# Tuning an antibody Fv against a protein arginine phosphatase

The starting design is an antibody Fv whose heavy chain (HC) and light chain (LC) sit across helices and loops of the low molecular weight protein arginine phosphatase from Clostridioides mangenotii.

Starting design: VH: EVQLVQSGAEVKKPGSSVKVSCKASGGSFRTYFYSWVRQAPGQGLEWMGGIIPVLEILNYAQKFQGRVTITADESTSTAYMELSSLRSEDTAVYYCARDALTGLKSLKDEVSWGQGTLVTVSS VL: NFMLTQPHSVSESPGKTVTISCTRSSGNIGNYLMYWYQQRPGSAPTTVIYRNNKRPSGVPDRFSGSIDSSSNSASLTISGLKTEDEADYYCQSFDFHLFIGVFGGGTKLTVL

Target: MLNLNILVVCTGNTCRSPMAERLLKEAIKDSGKNIKNYNVYSAGLSTANGMKASGNSIQILKENNIDLSDHNSTELTENLLNKSDLVLTMTRTHKNFLVEALPNCANKVYTFRGFAELGERDISDPFGGDLEIYRNTYNEIKESVDKIVEKI

Structure prediction before any mutation:
């Protein structure tokens, strides 16, 4: 019995990757897969531990019956990277940074949309935007999540 | 050990430009955030702008927008700050600083500072 | 735009504890990263706290950083105060989405 450790990465772990983490967890449950075979977590490339999710991220997920209010940001570390089997970044820039900083991780790092086989566009950064901008980002994540679940 | 070595002191006339260099050693040049900070005599620290080469991120403080240009030369591991249209109030020590921005252990030194470059603007 | 307000000066005796405050005028301080720098006269700054509460290698554990969201402030606390801690101290707020920073006005620490 092997758990698949999936790490989702954005800059701060407050806007995009918390939504992506929870949406991926829900999609795994909804797929009929055994959720106990998957560990899904998220981290920020440049953040501090214990920061809360953005109010707009919490609100968008609440509209979709997912409670994100207890999210606390996690700083990405080499140890967290090493324990992960699959690393999904919100953008190509995040991926390029990780691969350049730690080249040994290159074979397990993909962009979120790239792994979903949905092309090369990044998941848009909603930071500073209103709820509608966050909803657009949510929709981009949701589309990718549905495809990602088919591959894991 | 990380070292940031800046170019030497400069004396400039009002209306001219100055370009200060910051040569980095140790670690990957492209993955650090390089900030420029100045300090006028008897005053506090003032952030001017910064660059992350690998992310192609470049931002300036509003006060300096239009007069400051920050660049990086990866082949020499050197960051540059150029300030144009100099005035007497631009007399200051100019520092570069390097921040890893991340907790990844393979990156050296979390935050370090250059020795500073005195730029004197006088007529 | 916002400002970071620090006291102009603080003083305390050797062996005691001092706290230097850094209050943000607008925006929730908990959404940003806070840094603290020490600067002795005639020298470049050095970093004593980065990303809210972390210490660079070589900075003693008697230096600590904290965030208080209720007062919208960050604090640098120096316990077991030593005469060599006499310096200017600056806070900086760093926006990790825009990669821009803002400094506080600085605090002169005197060790009596």
């Amino acid at each position: 019995m092997l758990n698949l450790n999936i790490l989702v990465v954005c800059t701060g772990n407050t806007c995009r990757s918390p939504m992506a983490e929870r949406l991926l967890k829900e999609a795994i449950k909804d797929s009929g897969k055994n959720i106990k075979n998957y560990n899904v977590y998220s981290a920020g490339l440049s953040t501090a531990n214990g920061m809360k999710a953005s109010g707009n991220s919490i609100q968008i997920l609440k509209e979709n019956n997912i409670d994100l209010s207890d999210h606390n940001s996690t700083e990405l570390t080499e140890n967290l990277l090493n324990k992960s089997d699959l690393v999904l970044t919100m953008t190509r820039t995040h991926k390029n940074f990780l691969v350049e900083a730690l080249p040994n991780c290159a074979n397990k790092v993909y962009t979120f949309r790239g792994f979903a086989e949905l092309g090369e566009r990044d998941i848009s950064d909603p930071f500073g935007g209103d709820l509608e901008i966050y909803r657009n980002t949510y929709n981009e994540i949701k589309e990718s999540v549905d495809k990602i679940v088919e591959k894991i | 050990e990380v070292q940031l070595v800046q170019s030497g002191a400069e004396v400039k006339k009002p209306g001219s430009s100055v370009k200060v260099s910051c040569k980095a050693s140790g670690g990957s040049f492209r993955t650090y955030f390089y900030s420029w900070v100045r300090q006028a005599p008897g005053q506090g620290l003032e952030w001017m702008g910064g660059i992350i080469p690998v992310l192609e991120i470049l931002n300036y403080a509003q006060k300096f927008q239009g007069r400051v240009t920050i660049t990086a030369d990866e082949s020499t591991s050197t960051a540059y700050m150029e300030l144009s249209s100099l005035r007497s109030e631009d007399t200051a020590v100019y520092y570069c600083a390097r921040d890893a921005l991340t907790g990844l252990k393979s990156l050296k030194d979390e935050v370090s500072w250059g020795q500073g470059t005195l730029v004197t603007v006088s007529s | 735009n916002f400002m970071l307000t620090q006291p102009h000066s603080v003083s305390e005796s050797p062996g005691k504890t001092v706290t230097i405050s850094c209050t943000r005028s607008s925006g929730n301080i908990g959404n940003y990263l806070m840094y603290w720098y020490q600067q002795r006269p005639g020298s470049a700054p050095t970093t004593v706290i980065y990303r809210n509460n972390k210490r660079p290698s070589g900075v003693p554990d008697r230096f600590s950083g904290s965030i208080d969201s209720s007062s919208n402030s960050a604090s640098l606390t120096i316990s077991g105060l030593k005469t060599e801690d006499e310096a200017d101290y600056y806070c900086q707020s760093f926006d990790f989405h825009l990669f821009i920073g803002v400094f506080g006005g600085g605090t002169k620490l005197t060790v009596l």

All structures and binding effects here are computed, not measured. Binder residues carry HC or LC, and numbering is sequential along each chain.

HC T31, V54 and L55 gather around target F97 on a helix, where HC R30 forms a salt bridge with target E100. CDR-H3 hydrogen-bonds to target L45 and S46 and rests HC L104 against target L76, T77 and L102. LC R51 and K54 pair with target E75, while LC L33, F96 and H97 cover nearby loops.

## 1. HC G103A

Would HC G103A help or hurt the interaction?

Prediction: Help. In CDR-H3, glycine only grazes target L76, T77 and E78, whereas alanine settles against E75. Elsewhere, HC V54 reaches target N96, and HC E56 gains contact with target T93 and a salt bridge to R92. The methyl may fill a gap or steady the loop. The change is carried forward.

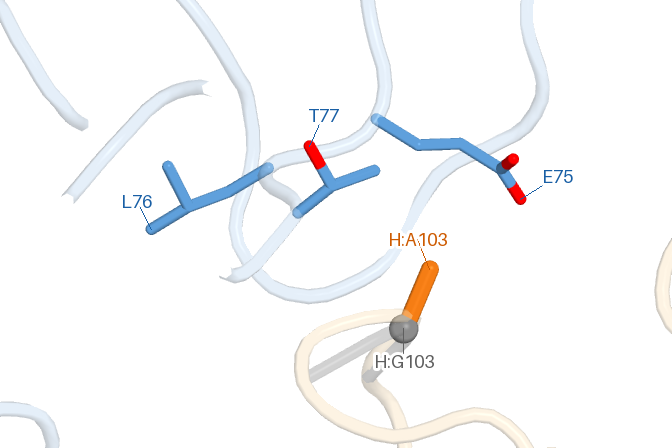
HC G103A beside target E75, L76 and T77, with the old side chain gray, the new one orange and target residues blue. These views use one predicted model apiece and draw its polar contacts as dashes; the text goes by what most predictions agree on, which may be fewer bonds.

## 2. HC T31I

What is your call on HC T31I: keep, cut or indifferent?

Prediction: Indifferent; computed binding is flat. In CDR-H1, threonine touches target F97, E100 and A101. The more hydrophobic isoleucine gives up E100, while HC S106 gains a backbone hydrogen bond to target E78, perhaps offsetting the loss. Threonine stays.

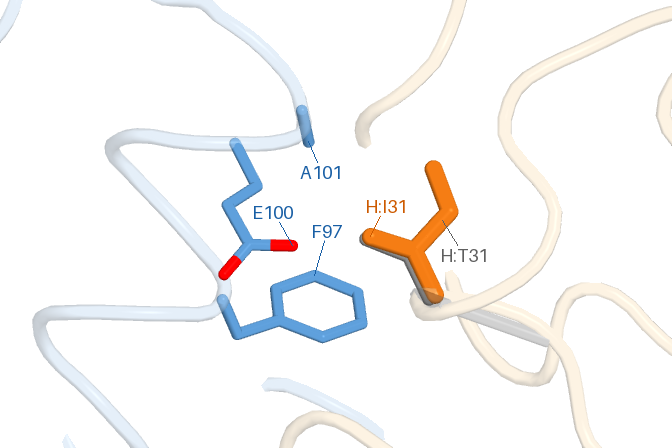
HC T31I beside target F97, E100 and A101.

## 3. HC A103S

Does HC A103S compromise binding relative to the best design so far?

Prediction: No, it matches it. Serine turns alanine's contact with target E75 into a hydrogen bond. Both partners must shed water to form it, which may cancel the benefit. Alanine stays.

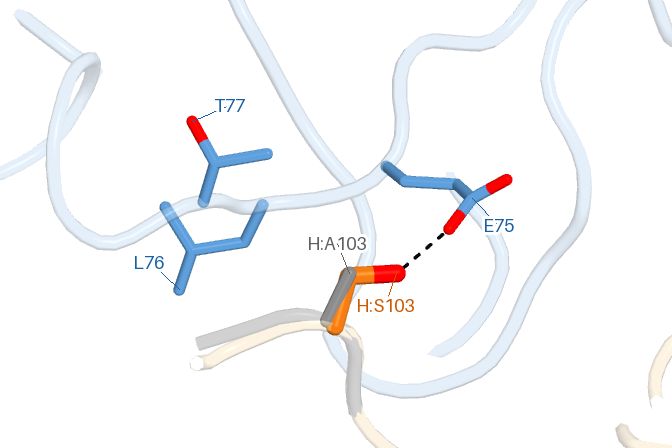
HC A103S near target E75, L76 and T77.

## 4. LC F99W

Does LC F99W push affinity up or down?

Prediction: Neither direction, it seems. Both aromatic side chains lean on target T11 from CDR-L3, and the larger ring finds no new partner. Phenylalanine is retained.

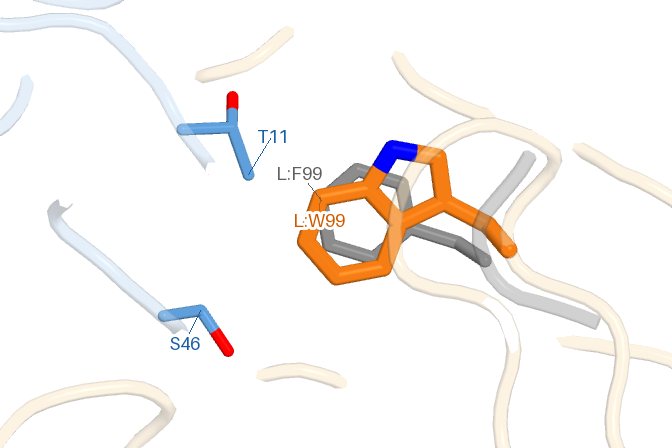
LC F99W beside target T11 and S46.

## 5. HC L55G

Would HC L55G help or hurt?

Prediction: Hurt. This CDR-H2 leucine lies against target T93, H94 and F97, while glycine holds no lasting contact. HC E56 also loses target R92 and T93, and LC L98 loses target F127. New contacts, including HC I57 with target T93, apparently cannot replace the hydrophobic cover on the helix. Leucine stays.

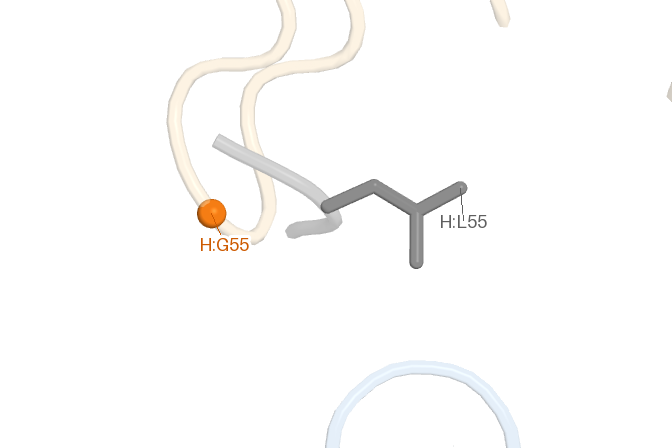
HC L55G, with the old binder laid onto the new pose and no target residue close enough to draw.

## 6. HC T31Y

Keep, cut or indifferent: where does HC T31Y fall?

Prediction: Cut; modelled binding worsens greatly. Tyrosine still meets target F97, E100 and A101, but HC V54 loses target N96 and E100, and the salt bridge from HC E56 to target R92 breaks. Since isoleucine is tolerated here, the bulky ring probably displaces neighbouring CDR-H2.

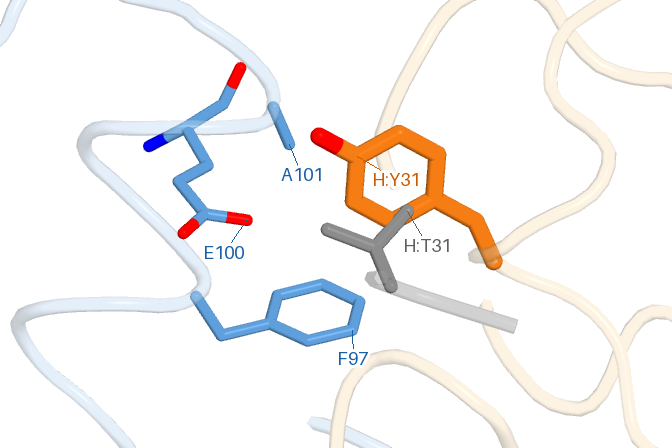
HC T31Y beside target F97, E100 and A101.

## 7. HC A103N

Does HC A103N compromise binding?

Prediction: No, it is level with the best design so far. Asparagine hydrogen-bonds to target E75, which alanine simply touches. However, LC R51 loses its salt bridge to that glutamate, and HC V54 loses target E100. This looks like an even trade, and alanine remains.

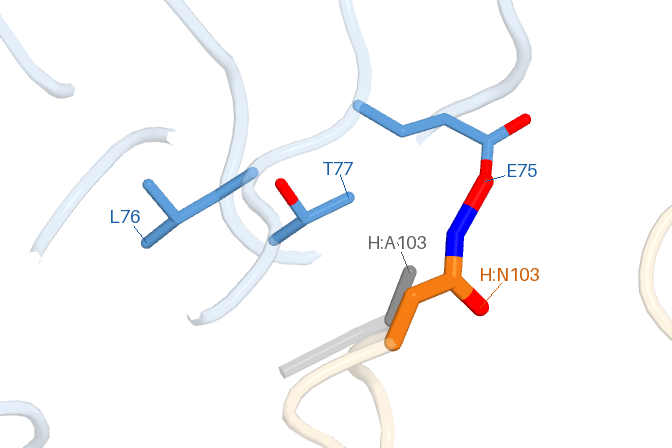
HC A103N near target E75, L76 and T77.

## 8. LC G101E

Which way does LC G101E move affinity?

Prediction: Up. Neither glycine nor glutamate at this CDR-L3 position makes a persistent target contact, so the contacts do not explain the gain. An effect on loop shape or charge is possible. The change joins HC G103A in the best design so far.

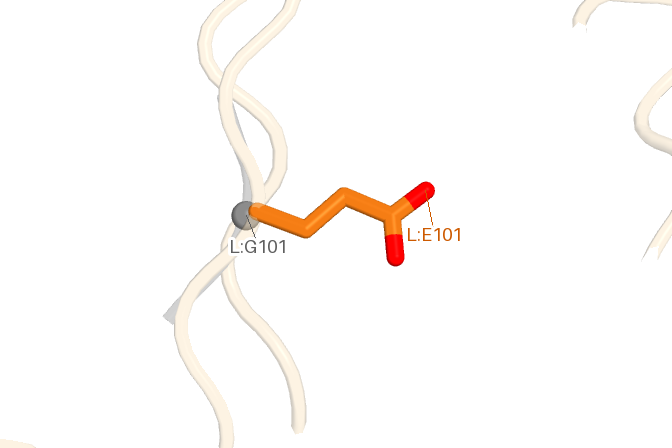
LC G101E, with no target residue close enough to draw.

## 9. HC L55S

Would HC L55S help or hurt the interaction?

Prediction: Hurt. Where leucine covers target T93, H94 and F97, serine only brushes T93 and F97. HC I52, V54 and E56 lose target F97, N96 and R92, respectively, despite gains on the light chain. Like glycine, serine seems too small to seat this loop. Leucine stays.

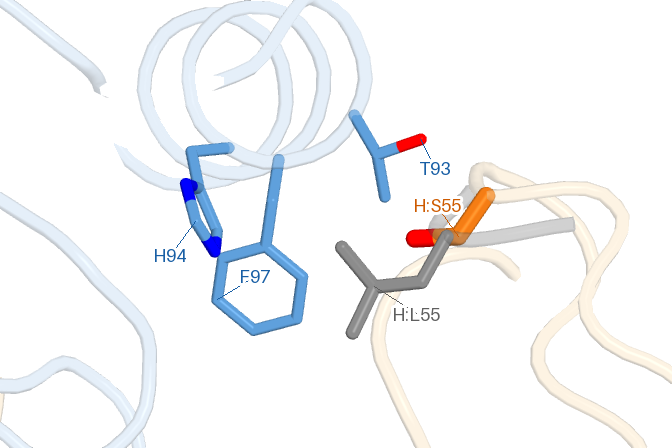
HC L55S beside target T93, H94 and F97.

## 10. HC L55W

What is your call on HC L55W: keep, cut or indifferent?

Prediction: Cut; expected binding worsens. Tryptophan keeps target T93 and F97 and even hydrogen-bonds to the T93 backbone, but loses H94. HC I52, V54 and E56 lose the same partners as with serine. With smaller and larger replacements both faring worse, leucine's fit appears to matter more than hydrophobic area alone.

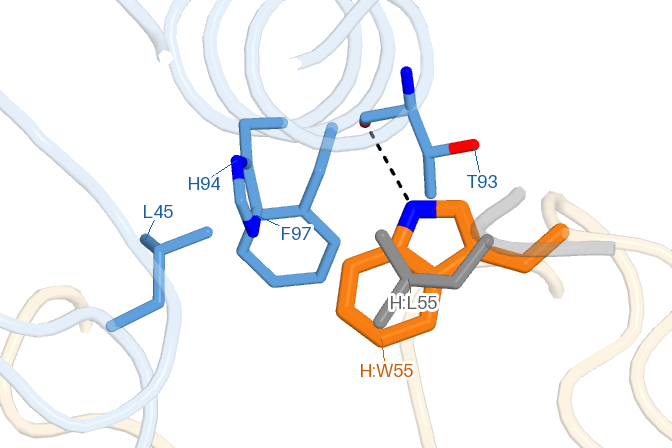
HC L55W among target L45, T93, H94 and F97.

## 11. HC P53L

Does HC P53L compromise binding relative to the best design so far?

Prediction: No, it is an improvement. Neither residue stays in contact with the target, so the contacts offer no explanation. Replacing the rigid proline might let CDR-H2 position its neighbours better. The best design so far now carries HC G103A + LC G101E + HC P53L.

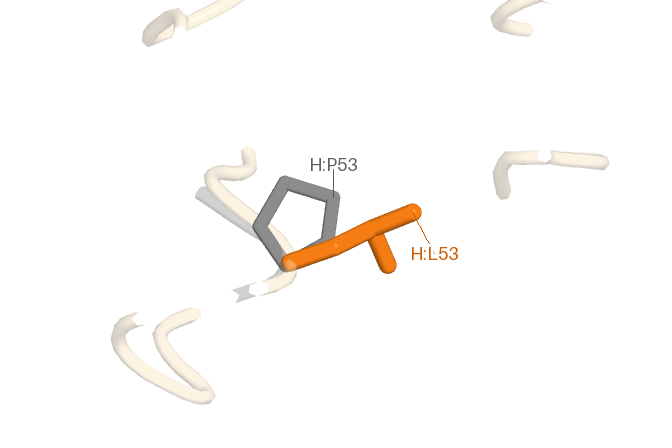
HC P53L, with no target residue near enough to show.

## 12. HC T31I

On this updated background, does HC T31I push affinity up or down?

Prediction: Neither, it seems. Of threonine's partners, isoleucine now keeps target E100 and A101 but loses F97, as does HC L107. These losses carry no evident cost, suggesting that either β-branched side chain fits. Threonine is retained.

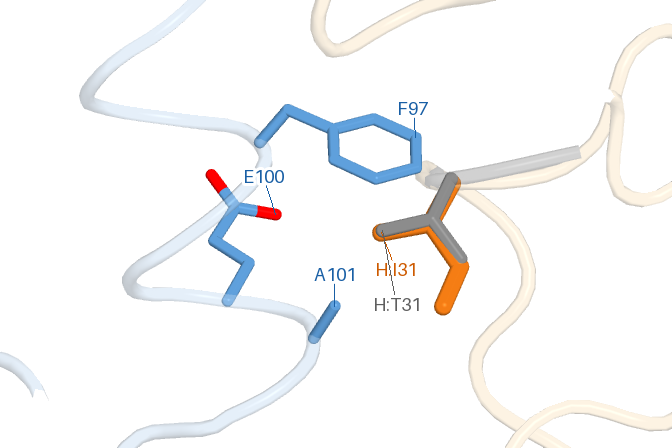
HC T31I near target F97, E100 and A101.

## 13. HC A103N

Would HC A103N help or hurt on the updated background?

Prediction: Neither, really. Alanine's contact with target E75 again becomes a hydrogen bond, and LC R51 again loses its salt bridge there. The repeat suggests that asparagine and arginine compete for the carboxylate. Alanine stays.

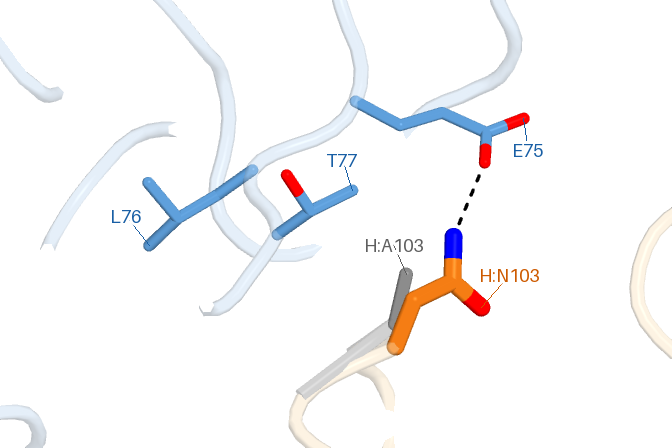
HC A103N beside target E75, L76 and T77.

## 14. LC Y32N

Keep, cut or indifferent: how would you judge LC Y32N?

Prediction: Indifferent; modelled binding is flat. Tyrosine and asparagine alike only skim target M51 from CDR-L1, so the ring seems to contribute little. Tyrosine remains.

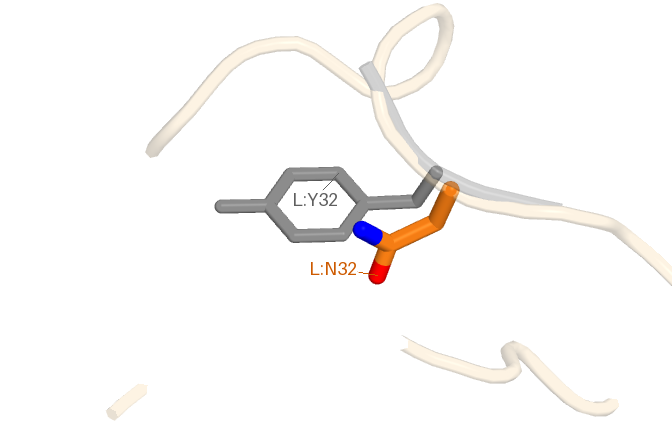
LC Y32N, with no target residue close enough to draw.

## 15. LC L33P

Does LC L33P compromise binding?

Prediction: Yes, it does. This CDR-L1 leucine spans target T47, A48 and M51. Proline loses A48, although LC F96 picks up target T47. Its shorter reach or constrained backbone probably accounts for the decline. Leucine stays.

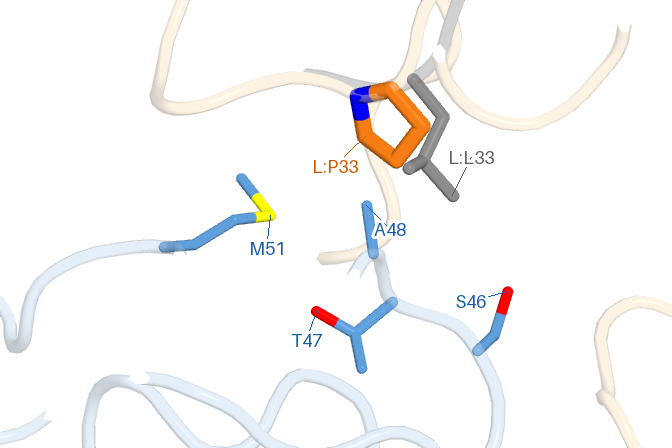
LC L33P beside target S46, T47, A48 and M51.

## The resulting design

The best overall is design 11, carrying HC P53L + HC G103A + LC G101E. It is predicted to bind far better than the start, with a confidently modelled interface.

Final design: VH: EVQLVQSGAEVKKPGSSVKVSCKASGGSFRTYFYSWVRQAPGQGLEWMGGIILVLEILNYAQKFQGRVTITADESTSTAYMELSSLRSEDTAVYYCARDALTALKSLKDEVSWGQGTLVTVSS VL: NFMLTQPHSVSESPGKTVTISCTRSSGNIGNYLMYWYQQRPGSAPTTVIYRNNKRPSGVPDRFSGSIDSSSNSASLTISGLKTEDEADYYCQSFDFHLFIEVFGGGTKLTVL

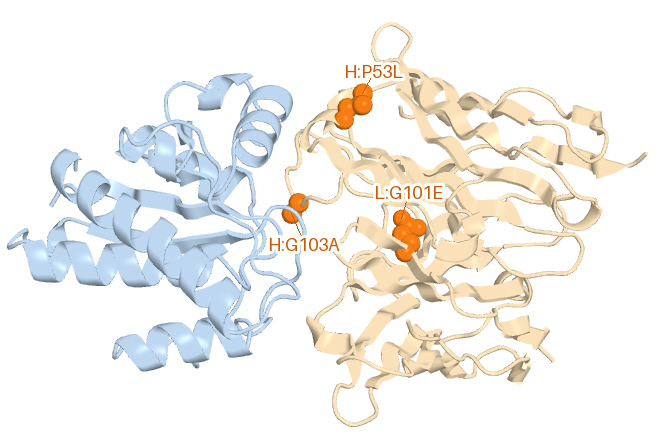
The whole final complex, with the target pale blue, the binder pale orange and side chains that differ from the start as orange spheres.

## What this target wants

The predictions favor a snug, largely hydrophobic surface around target F97, supplied by HC T31, I52, V54, L55, T102 and L107. HC position 55 prefers leucine to glycine, serine or tryptophan, and HC position 31 accepts threonine or isoleucine. Further nonpolar contact comes from HC L104 near target L76 and L102, LC L33 across target T47, A48 and M51, and CDR-L3 at target T11 and F127.

The favored design also matches charges: HC R30 with target E100, LC R51 and K54 with target E75, and HC E56 with target R92. That last pair breaks in every unfavorable change at HC positions 31 and 55. Beside target E75, HC position 103 does better with a small side chain than with glycine, and alanine is enough. Away from direct contact, the predictions favor HC L53 and LC E101 for reasons that remain uncertain.

To preserve predicted binding, avoid tyrosine's bulk at HC position 31, a much smaller or larger residue at HC position 55, and proline at LC position 33.